How does a small protein hold on to a surface crowded with carboxylates, yet broken by aromatic rings and the occasional positive charge? That is the problem posed by this site on the Immunity protein 30 domain-containing protein, approached here with an 84-residue minibinder.

The target sequence is MLTKDDMLVALHDAITEDQEFELADEIVDAMEASPQPFDLVAPILELIANHPEVDFGSPGELVHFVEKFYHQGYEDLLLESVLKSPTVHNIWMLHRCYNDNDPNLVRQIQTLVGELKKDKTLDSQVRSMIEDLTW

The starting binder is MSRELRILADIIMRFIRGRISFRELRREIRRLFFFRFWIRRRRGRYYLIDDGFLRGRREVDIFDGDIQNFEDLIEVIEELIPPR

The two are predicted to dock like this:
């Protein structure tokens, strides 16, 4: 069984030179068998946010893994990650949560989106996406 | 059957017949069906995933069974995504 640190190193190593993400079966198995799988959520969200040009999939293995923790803390960590480092990938993840129509979460997401729209330094691709989606 | 599903089936059949690589398959599905359909490769098998998040996730092995032509693949995809 891999340690948390070994799994995180393996996730970073799965990013290819062509900005794709290729995760070995053994690493997927180790993540699914982790005794503390929620502890991987924040580092995975950070990996996604810090590599905005990497094709992690659509949604792909990482998003598939973290979305299992919806209503178990994933959405709070996602809100933090989007606030800090909004990317095309994590905005799509946020919009999937928005579509659940949970009133409290919808309000939090709309507040965050409103702040992002006011941010003049926001990446233009992310701004375009936010403006094209329905909130 | 919708135009969308026929496009998906065509792309997948091109992969099955060796006309495009797995990387090309992933890129096309990402381009046309972003954050809805993806191909998961696990232990030498390839699965088409209809990833609905809270609406559920459904999968089919695109090489399992006797998929020999476009019509067989369409039947498999239609079973994955039942009409509303």
């Amino acid at each position: 069984m891999l340690t948390k640190d070994d799994m995180l190193v393996a996730l970073h190593d799965a990013i290819t030179e062509d900005q794709e993400f290729e995760l070995a079966d053994e690493i997927v198995d180790a993540m699914e068998a982790s005794p503390q799988p929620f502890d991987l959520v924040a580092p995975i969200l950070e990996l996604i946010a810090n590599h905005p040009e990497v094709d992690f999939g659509s949604p792909g293995e990482l998003v598939h893994f973290v979305e299992k923790f919806y209503h178990q803390g994933y959405e709070d960590l996602l809100l933090e990650s989007v606030l800090k480092s909004p990317t095309v990938h994590n905005i799509w993840m946020l919009h999937r949560c928005y579509n659940d129509n949970d009133p409290n979460l919808v309000r939090q997401i709309q507040t965050l989106v409103g702040e992002l729209k006011k941010d003049k330094t926001l990446d233009s691709q992310v701004r375009s996406m936010i403006e094209d989606l329905t909130w | 059957m919708s135009r969308e599903l026929r496009i998906l089936a065509d792309i997948i059949m091109r992969f099955i017949r060796g006309r495009i690589s797995f990387r090309e398959l992933r890129r096309e599905i990402r381009r046309l069906f972003f954050f809805r359909f993806w191909i998961r490769r696990r232990r030498g098998r390839y699965y088409l995933i209809d990833d609905g998040f809270l609406r559920g996730r459904r999968e089919v092995d695109i090489f399992d069974g006797d998929i020999q032509n476009f019509e067989d693949l369409i039947e498999v995809i239609e079973e994955l995504i039942p009409p509303r």

All structures and effects on binding are computed, and none is measured. Each mutant is built on and compared with the current lead, initially the starting binder. Mutations always refer to the binder.

What happens with R23N and L73I? The mutant ranks far worse. In the binder's second helix, R23 forms salt bridges with the target's D18 and E20, whereas neutral asparagine makes a hydrogen bond to target E22. The lost charge pairing is a plausible cause, although L73I, away from the interface in the third helix, may contribute.

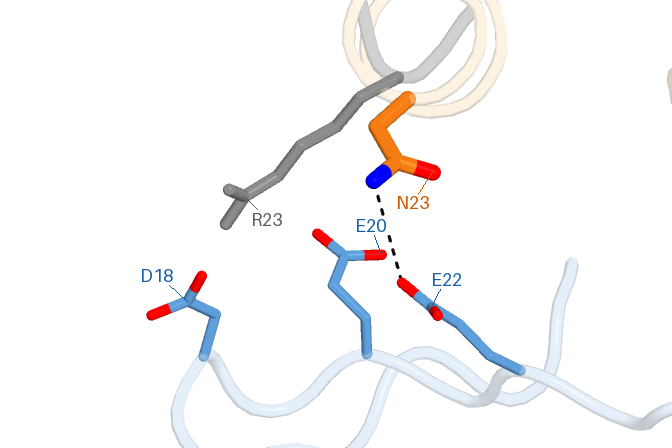
R23N near the target's D18, E20 and E22, with the old side chain gray, the new one orange and target residues blue. Each close-up shows one of several predicted models, with close polar atoms joined by dashes; only those that persist from model to model count as bonds in the text.

How does the binder respond to R26G, L54P and R58N? It is predicted to bind worse. Binder R26 only grazes the target, and R58 has no lasting contact. Proline at loop position 54 still meets the target's Y70 and D100, but binder F34 loses its contacts with target S58 and W92. Proline restricts the backbone and may disturb the fit, though the three effects cannot be separated.

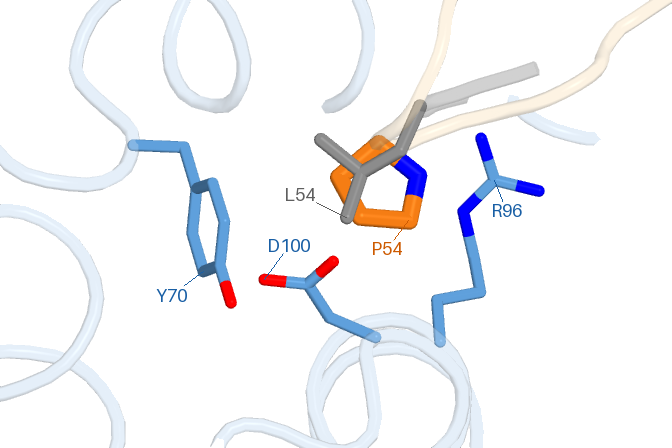
L54P with the target's Y70, R96 and D100.

What if R23N is paired with F34V? This mutant ranks worse. The asparagine merely brushes the target's E20 and E22, again giving up the arginine's salt bridges. At loop position 34, the smaller valine retains target W92 but no longer reaches S58. Either loss could matter.

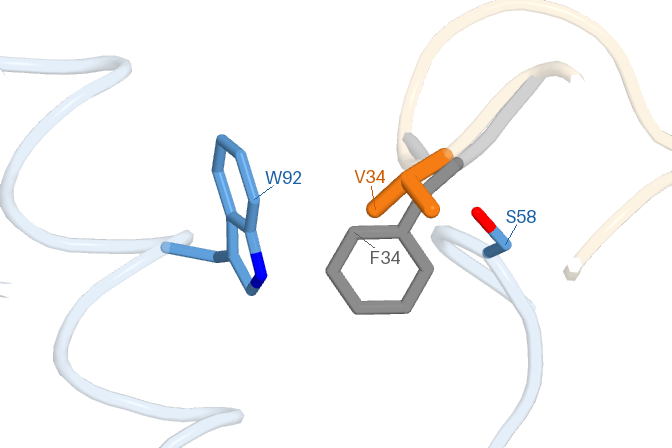
F34V beside the target's S58 and W92.

Where do R23K, R40N and R43N leave the design? Far worse in the ranking, with no reliably modelled complex. Lysine preserves the charge at binder position 23. The asparagines, however, remove the charges that pair first-strand R40 with target E32 and E61, and loop residue R43 with target D29. Neutralizing both at once may be too costly opposite such an acidic patch.

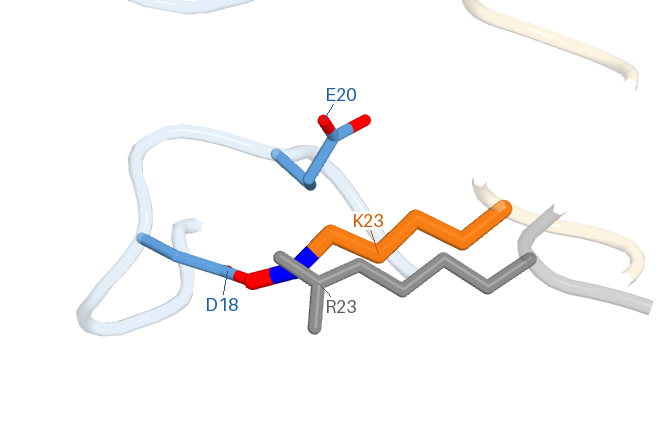
R23K with the target's D18 and E20.

What comes of F33Y and R42A? Predicted binding is far worse, and again the binder cannot be placed with confidence. Binder F33 hardly meets the target, but R42, on the first strand, bridges to target D25 and D29 and lies against V28. Alanine offers neither that charge nor that reach, making it the likelier cause.

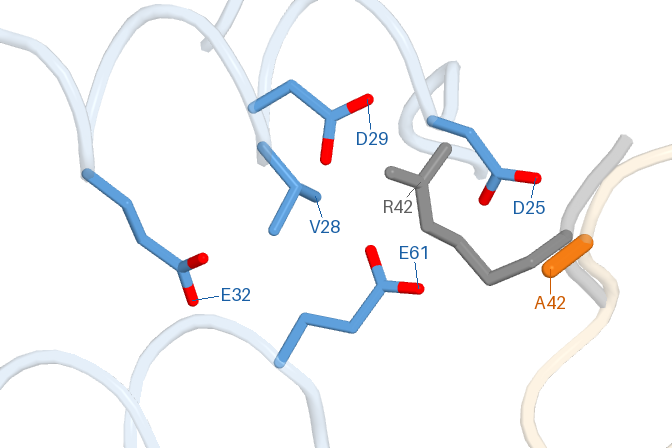
R42A with the target's D25, V28, D29, E32 and E61.

How do F35D, R43H and R55G fare together? The mutant ranks about the same, so none is kept. Binder loop residue F35 touches a broad target patch that includes P59, V63, W92 and M93. Aspartate retains just W92 and a backbone hydrogen bond to target R96. Binder H43 keeps its hold on target D25 and replaces the salt bridge to D29 with a hydrogen bond, while position 55 has no steady contact either way. The phenylalanine's extensive contacts appear dispensable, or their loss is offset.

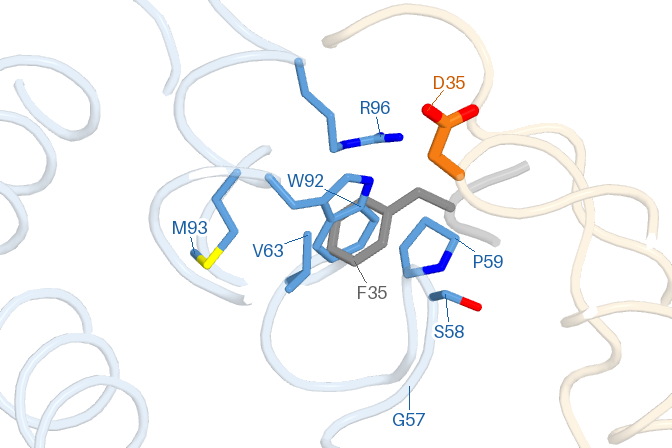
F35D among target residues including S58, P59, W92 and R96.

What about R43H with D51V? The pair ranks better and gives a new lead. Binder loop residue D51 bridges to target R96, but also sits near the like charge of E67. Valine removes that repulsion, stays against target P59 and hydrogen-bonds through its backbone to R96. Binder L54 also gains contact with target E67 and C97. An uncharged side chain may suit this mixed environment, though histidine, again bonded to target D25 and D29, could share the credit.

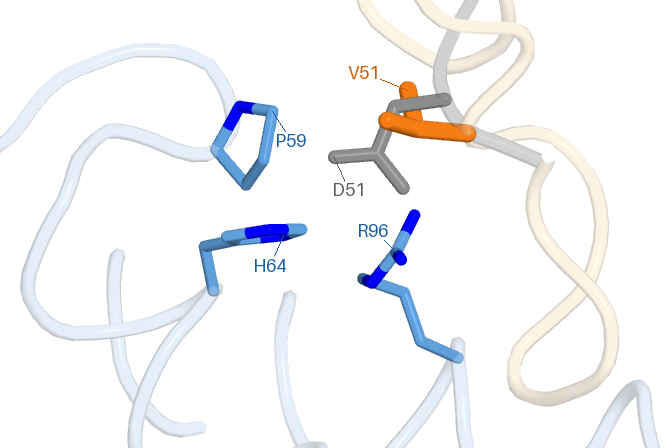
D51V with the target's P59, H64 and R96.

What follows from H43R and L54I? The mutant is predicted to bind far worse. Arginine restores the salt bridge to target D29, and isoleucine keeps leucine's partners while adding target D100. Elsewhere, binder W38 loses target E61, and binder R42 loses a hydrogen bond to the backbone of target D25. Isoleucine's branch near the backbone might strain the loop, but the contacts do not explain so large a drop.

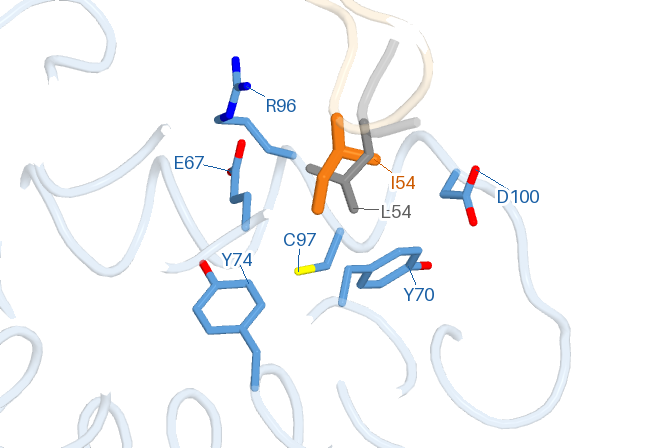
L54I with target residues including E67, Y70, C97 and D100.

How does the combination R26G, R55G and E75R compare? It ranks better, and all three mutations enter the current lead. In this background, binder R55 touches target Y70 and bridges to D100. Glycine gives up both but makes a backbone hydrogen bond to target E67, perhaps helped by its flexibility. Binder R57 also leaves its contacts, including an unfavorable approach to target R96. Helix positions 26 and 75 make no steady contact, and no single mutation can be credited.

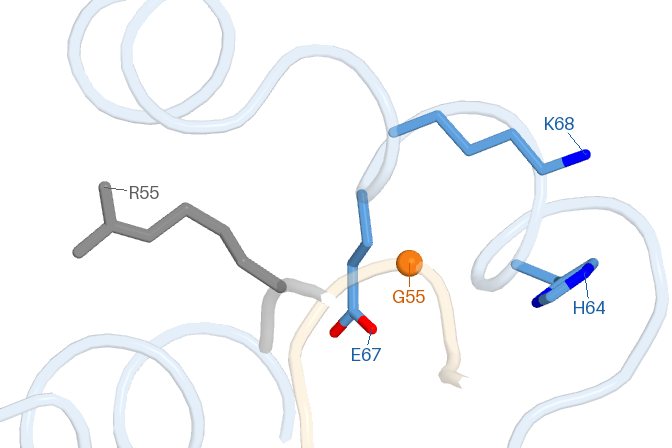
R55G near the target's H64, E67 and K68, with the old binder laid onto the new pose.

What is the effect of F35V and W38Q? The mutant ranks far worse and yields no dependable pose. Binder F35 rests against target S58 and W92, while W38, on the first strand, spreads across target P59, G60, E61 and H64. Glutamine cannot reproduce that broad, flat surface. Since position 35 has already tolerated losing its ring, the tryptophan is the stronger suspect.

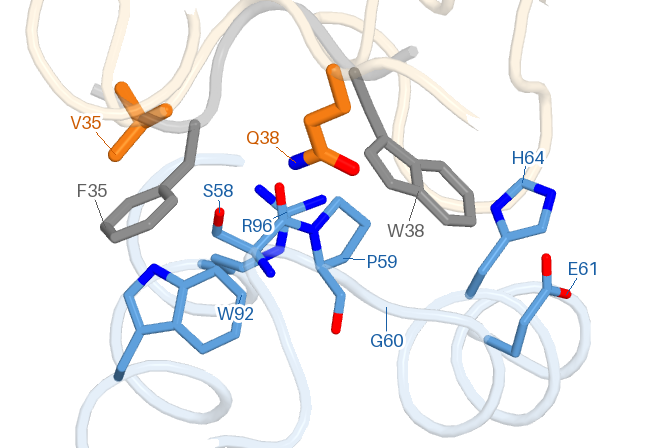
W38Q and F35V near the target's P59, G60, H64 and W92, with the mutant laid onto the earlier design's pose.

And F35D alongside F70V? Predicted binding is better, and the current lead takes both. The aspartate trades contact with target S58 and W92 for a hydrogen bond to W92 and a salt bridge with R96. That bridge is absent from the earlier F35D mutant, where binder D51 is still present, so the aspartate's value may depend on its neighbors. F70V, in the binder's third helix, makes no steady contact but could act indirectly.

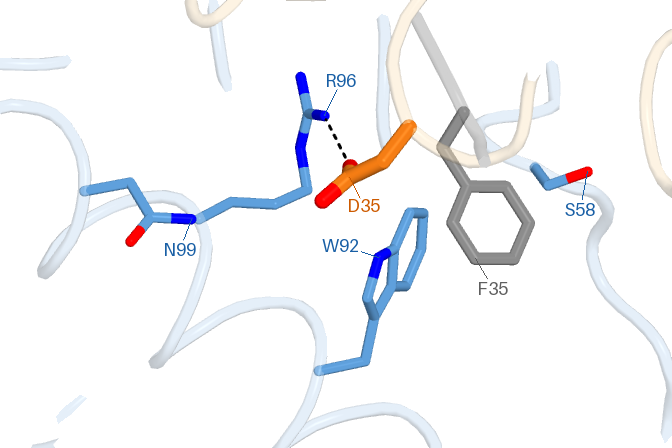
F35D with the target's S58, W92, R96 and N99.

What do L54P and G65E do? Together they rank worse. Binder L54 now nestles among target E67, Y70, R96, C97 and D100. Proline loses D100, and binder R57 comes near the like charge of target R96, while also bridging to E67. With binder loop position 65 off the interface, a poorer fit around the proline is the simpler inference.

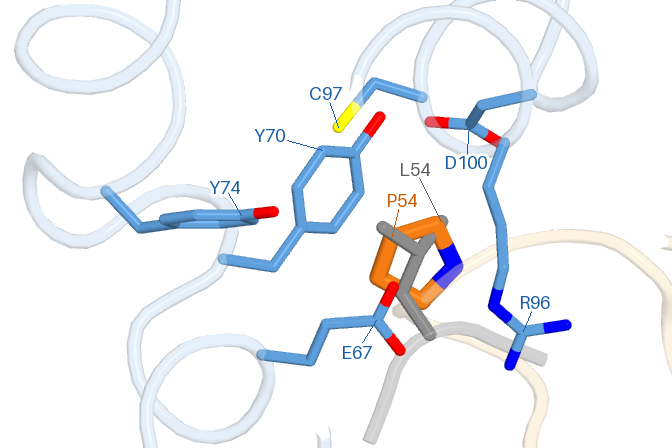
L54P among target residues including E67, Y70, R96 and D100.

How do F34G, Q68K and P82A affect the ranking? It is essentially unchanged, and the current lead stays. Glycine replaces the ring's contacts with target S58 and W92 by a backbone hydrogen bond to S58, and binder D35 loses its bridge to target R96. The other two mutations lie in loops away from the target. Neither the ring nor that bridge seems indispensable here.

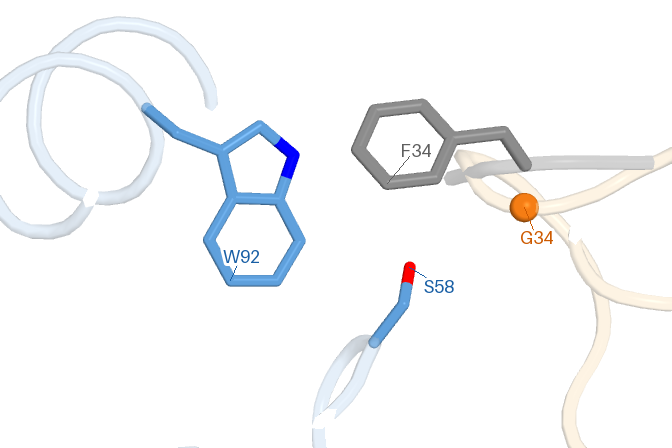
F34G beside the target's S58 and W92.

What results from R30Q, R40T and L54W? The mutant ranks far worse, and its pose shifts. In the binder's second helix, glutamine exchanges R30's salt bridge to target D55 for a hydrogen bond to S58. Threonine hydrogen-bonds to target E61 but forfeits R40's bridges to E32 and E61. Tryptophan keeps leucine's partners, while binder residues 34 and 35 lose contacts with target W92. Lost charges, added bulk or both may displace the binder.

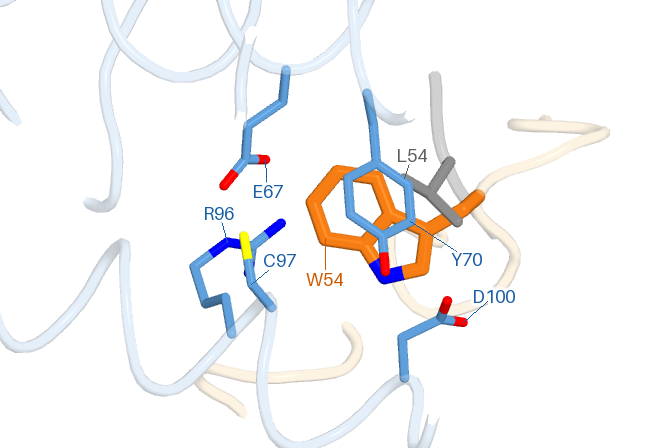
L54W with the target's E67, Y70, R96, C97 and D100, with the old binder laid onto the new pose.

Where does L5V with L54P land? It is predicted to bind worse. Position 5, in the binder's first helix, has no steady target contact. Proline again falls short of target D100, and binder F34 loses target S58. The repeated pattern points toward the proline.

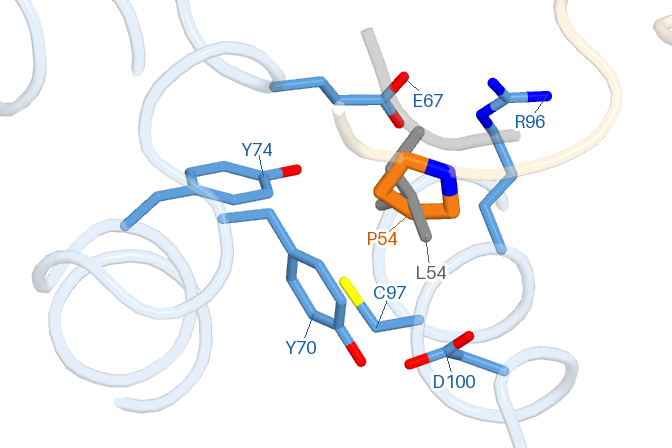
L54P near the target's Y70, R96, C97 and D100.

How does the design take D35E, V51S and L54I? It ranks worse. The longer glutamate keeps the hydrogen bond to target W92 but misses the salt bridge with R96. Serine preserves valine's contacts with target P59 and R96, though it is more polar, and isoleucine loses contact with R96. Several small misfits around this target arginine may add up.

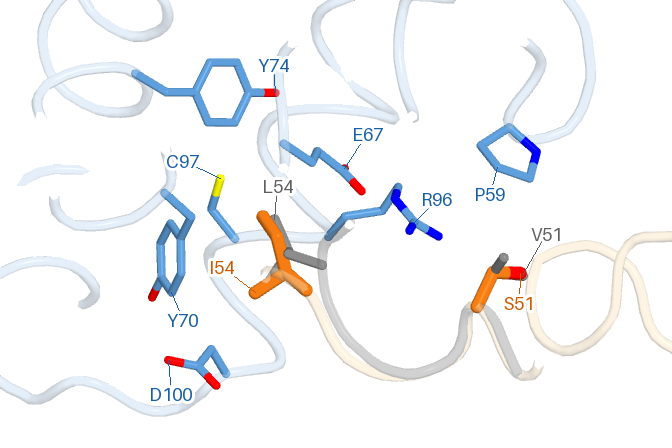
L54I and V51S with target residues including P59, Y70 and R96.

What happens when R45I accompanies L54P? The mutant ranks far worse and settles in a different pose. Proline loses target D100, and binder R30 parts from target D55 and S58, while binder R23 and R27 engage target E20. Binder R45, on the second strand, has no steady contact, so its role is unclear. It might support the fold or add long-range attraction to the acidic surface.

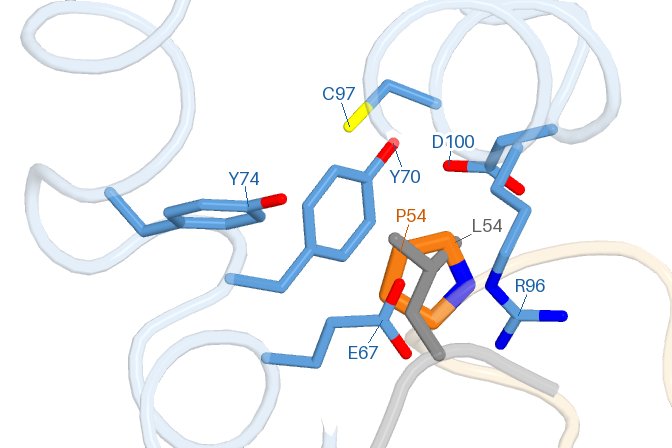
L54P with target residues including E67, Y70, C97 and D100.

And L54P with N69S? Predicted binding is worse. Proline retains only target E67 and Y70, losing R96, C97 and D100, while binder loop position 69 stays off the interface. Although it never appears alone, proline at 54 accompanies a decline with every partner tried.

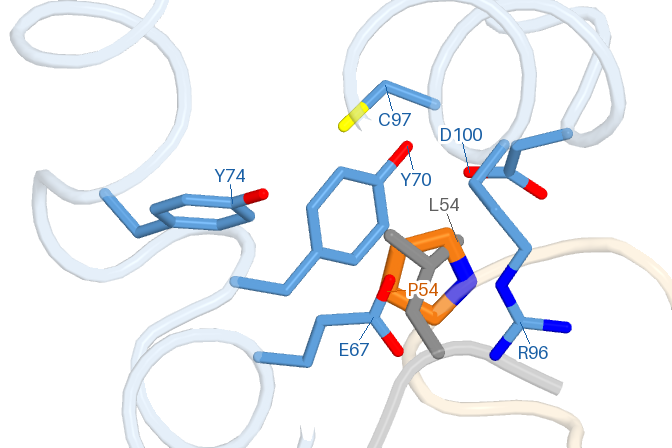
L54P beside target residues including E67, Y70, R96 and C97.

The best design overall is the current lead, carrying R26G, F35D, R43H, D51V, R55G, F70V and E75R. It ranks far better than the start, and its interface is predicted with confidence.

Its sequence is MSRELRILADIIMRFIRGRISFRELGREIRRLFFDRFWIRRRHGRYYLIDVGFLGGRREVDIFDGDIQNVEDLIRVIEELIPPR

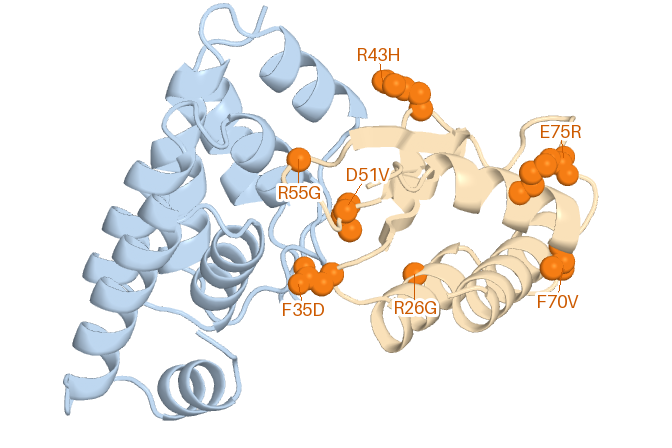
The final complex, with the target pale blue, the binder pale orange and side chains that differ from the start as orange spheres.

What, then, does this target want? The predictions favor arginines at binder positions 30, 40 and 42, facing target D55, E32 and E61, and D25 and D29, respectively. Histidine serves at binder position 43. They also favor a broad aromatic side chain at 38 over the target's P59 to H64 stretch, and leucine at 54 against target Y70 and its neighbors. Around target R96, the preferred combination is aspartate at binder position 35, uncharged valine at 51 and glycine at 55, while 34 can do without its ring.

The predictions argue against neutralizing those arginines, removing the tryptophan, or putting proline, isoleucine or tryptophan at 54. Mutants replacing binder R23 in the starting design also fare worse, although it makes no steady contact in the final complex. Because every mutant combines mutations, these preferences remain inferences.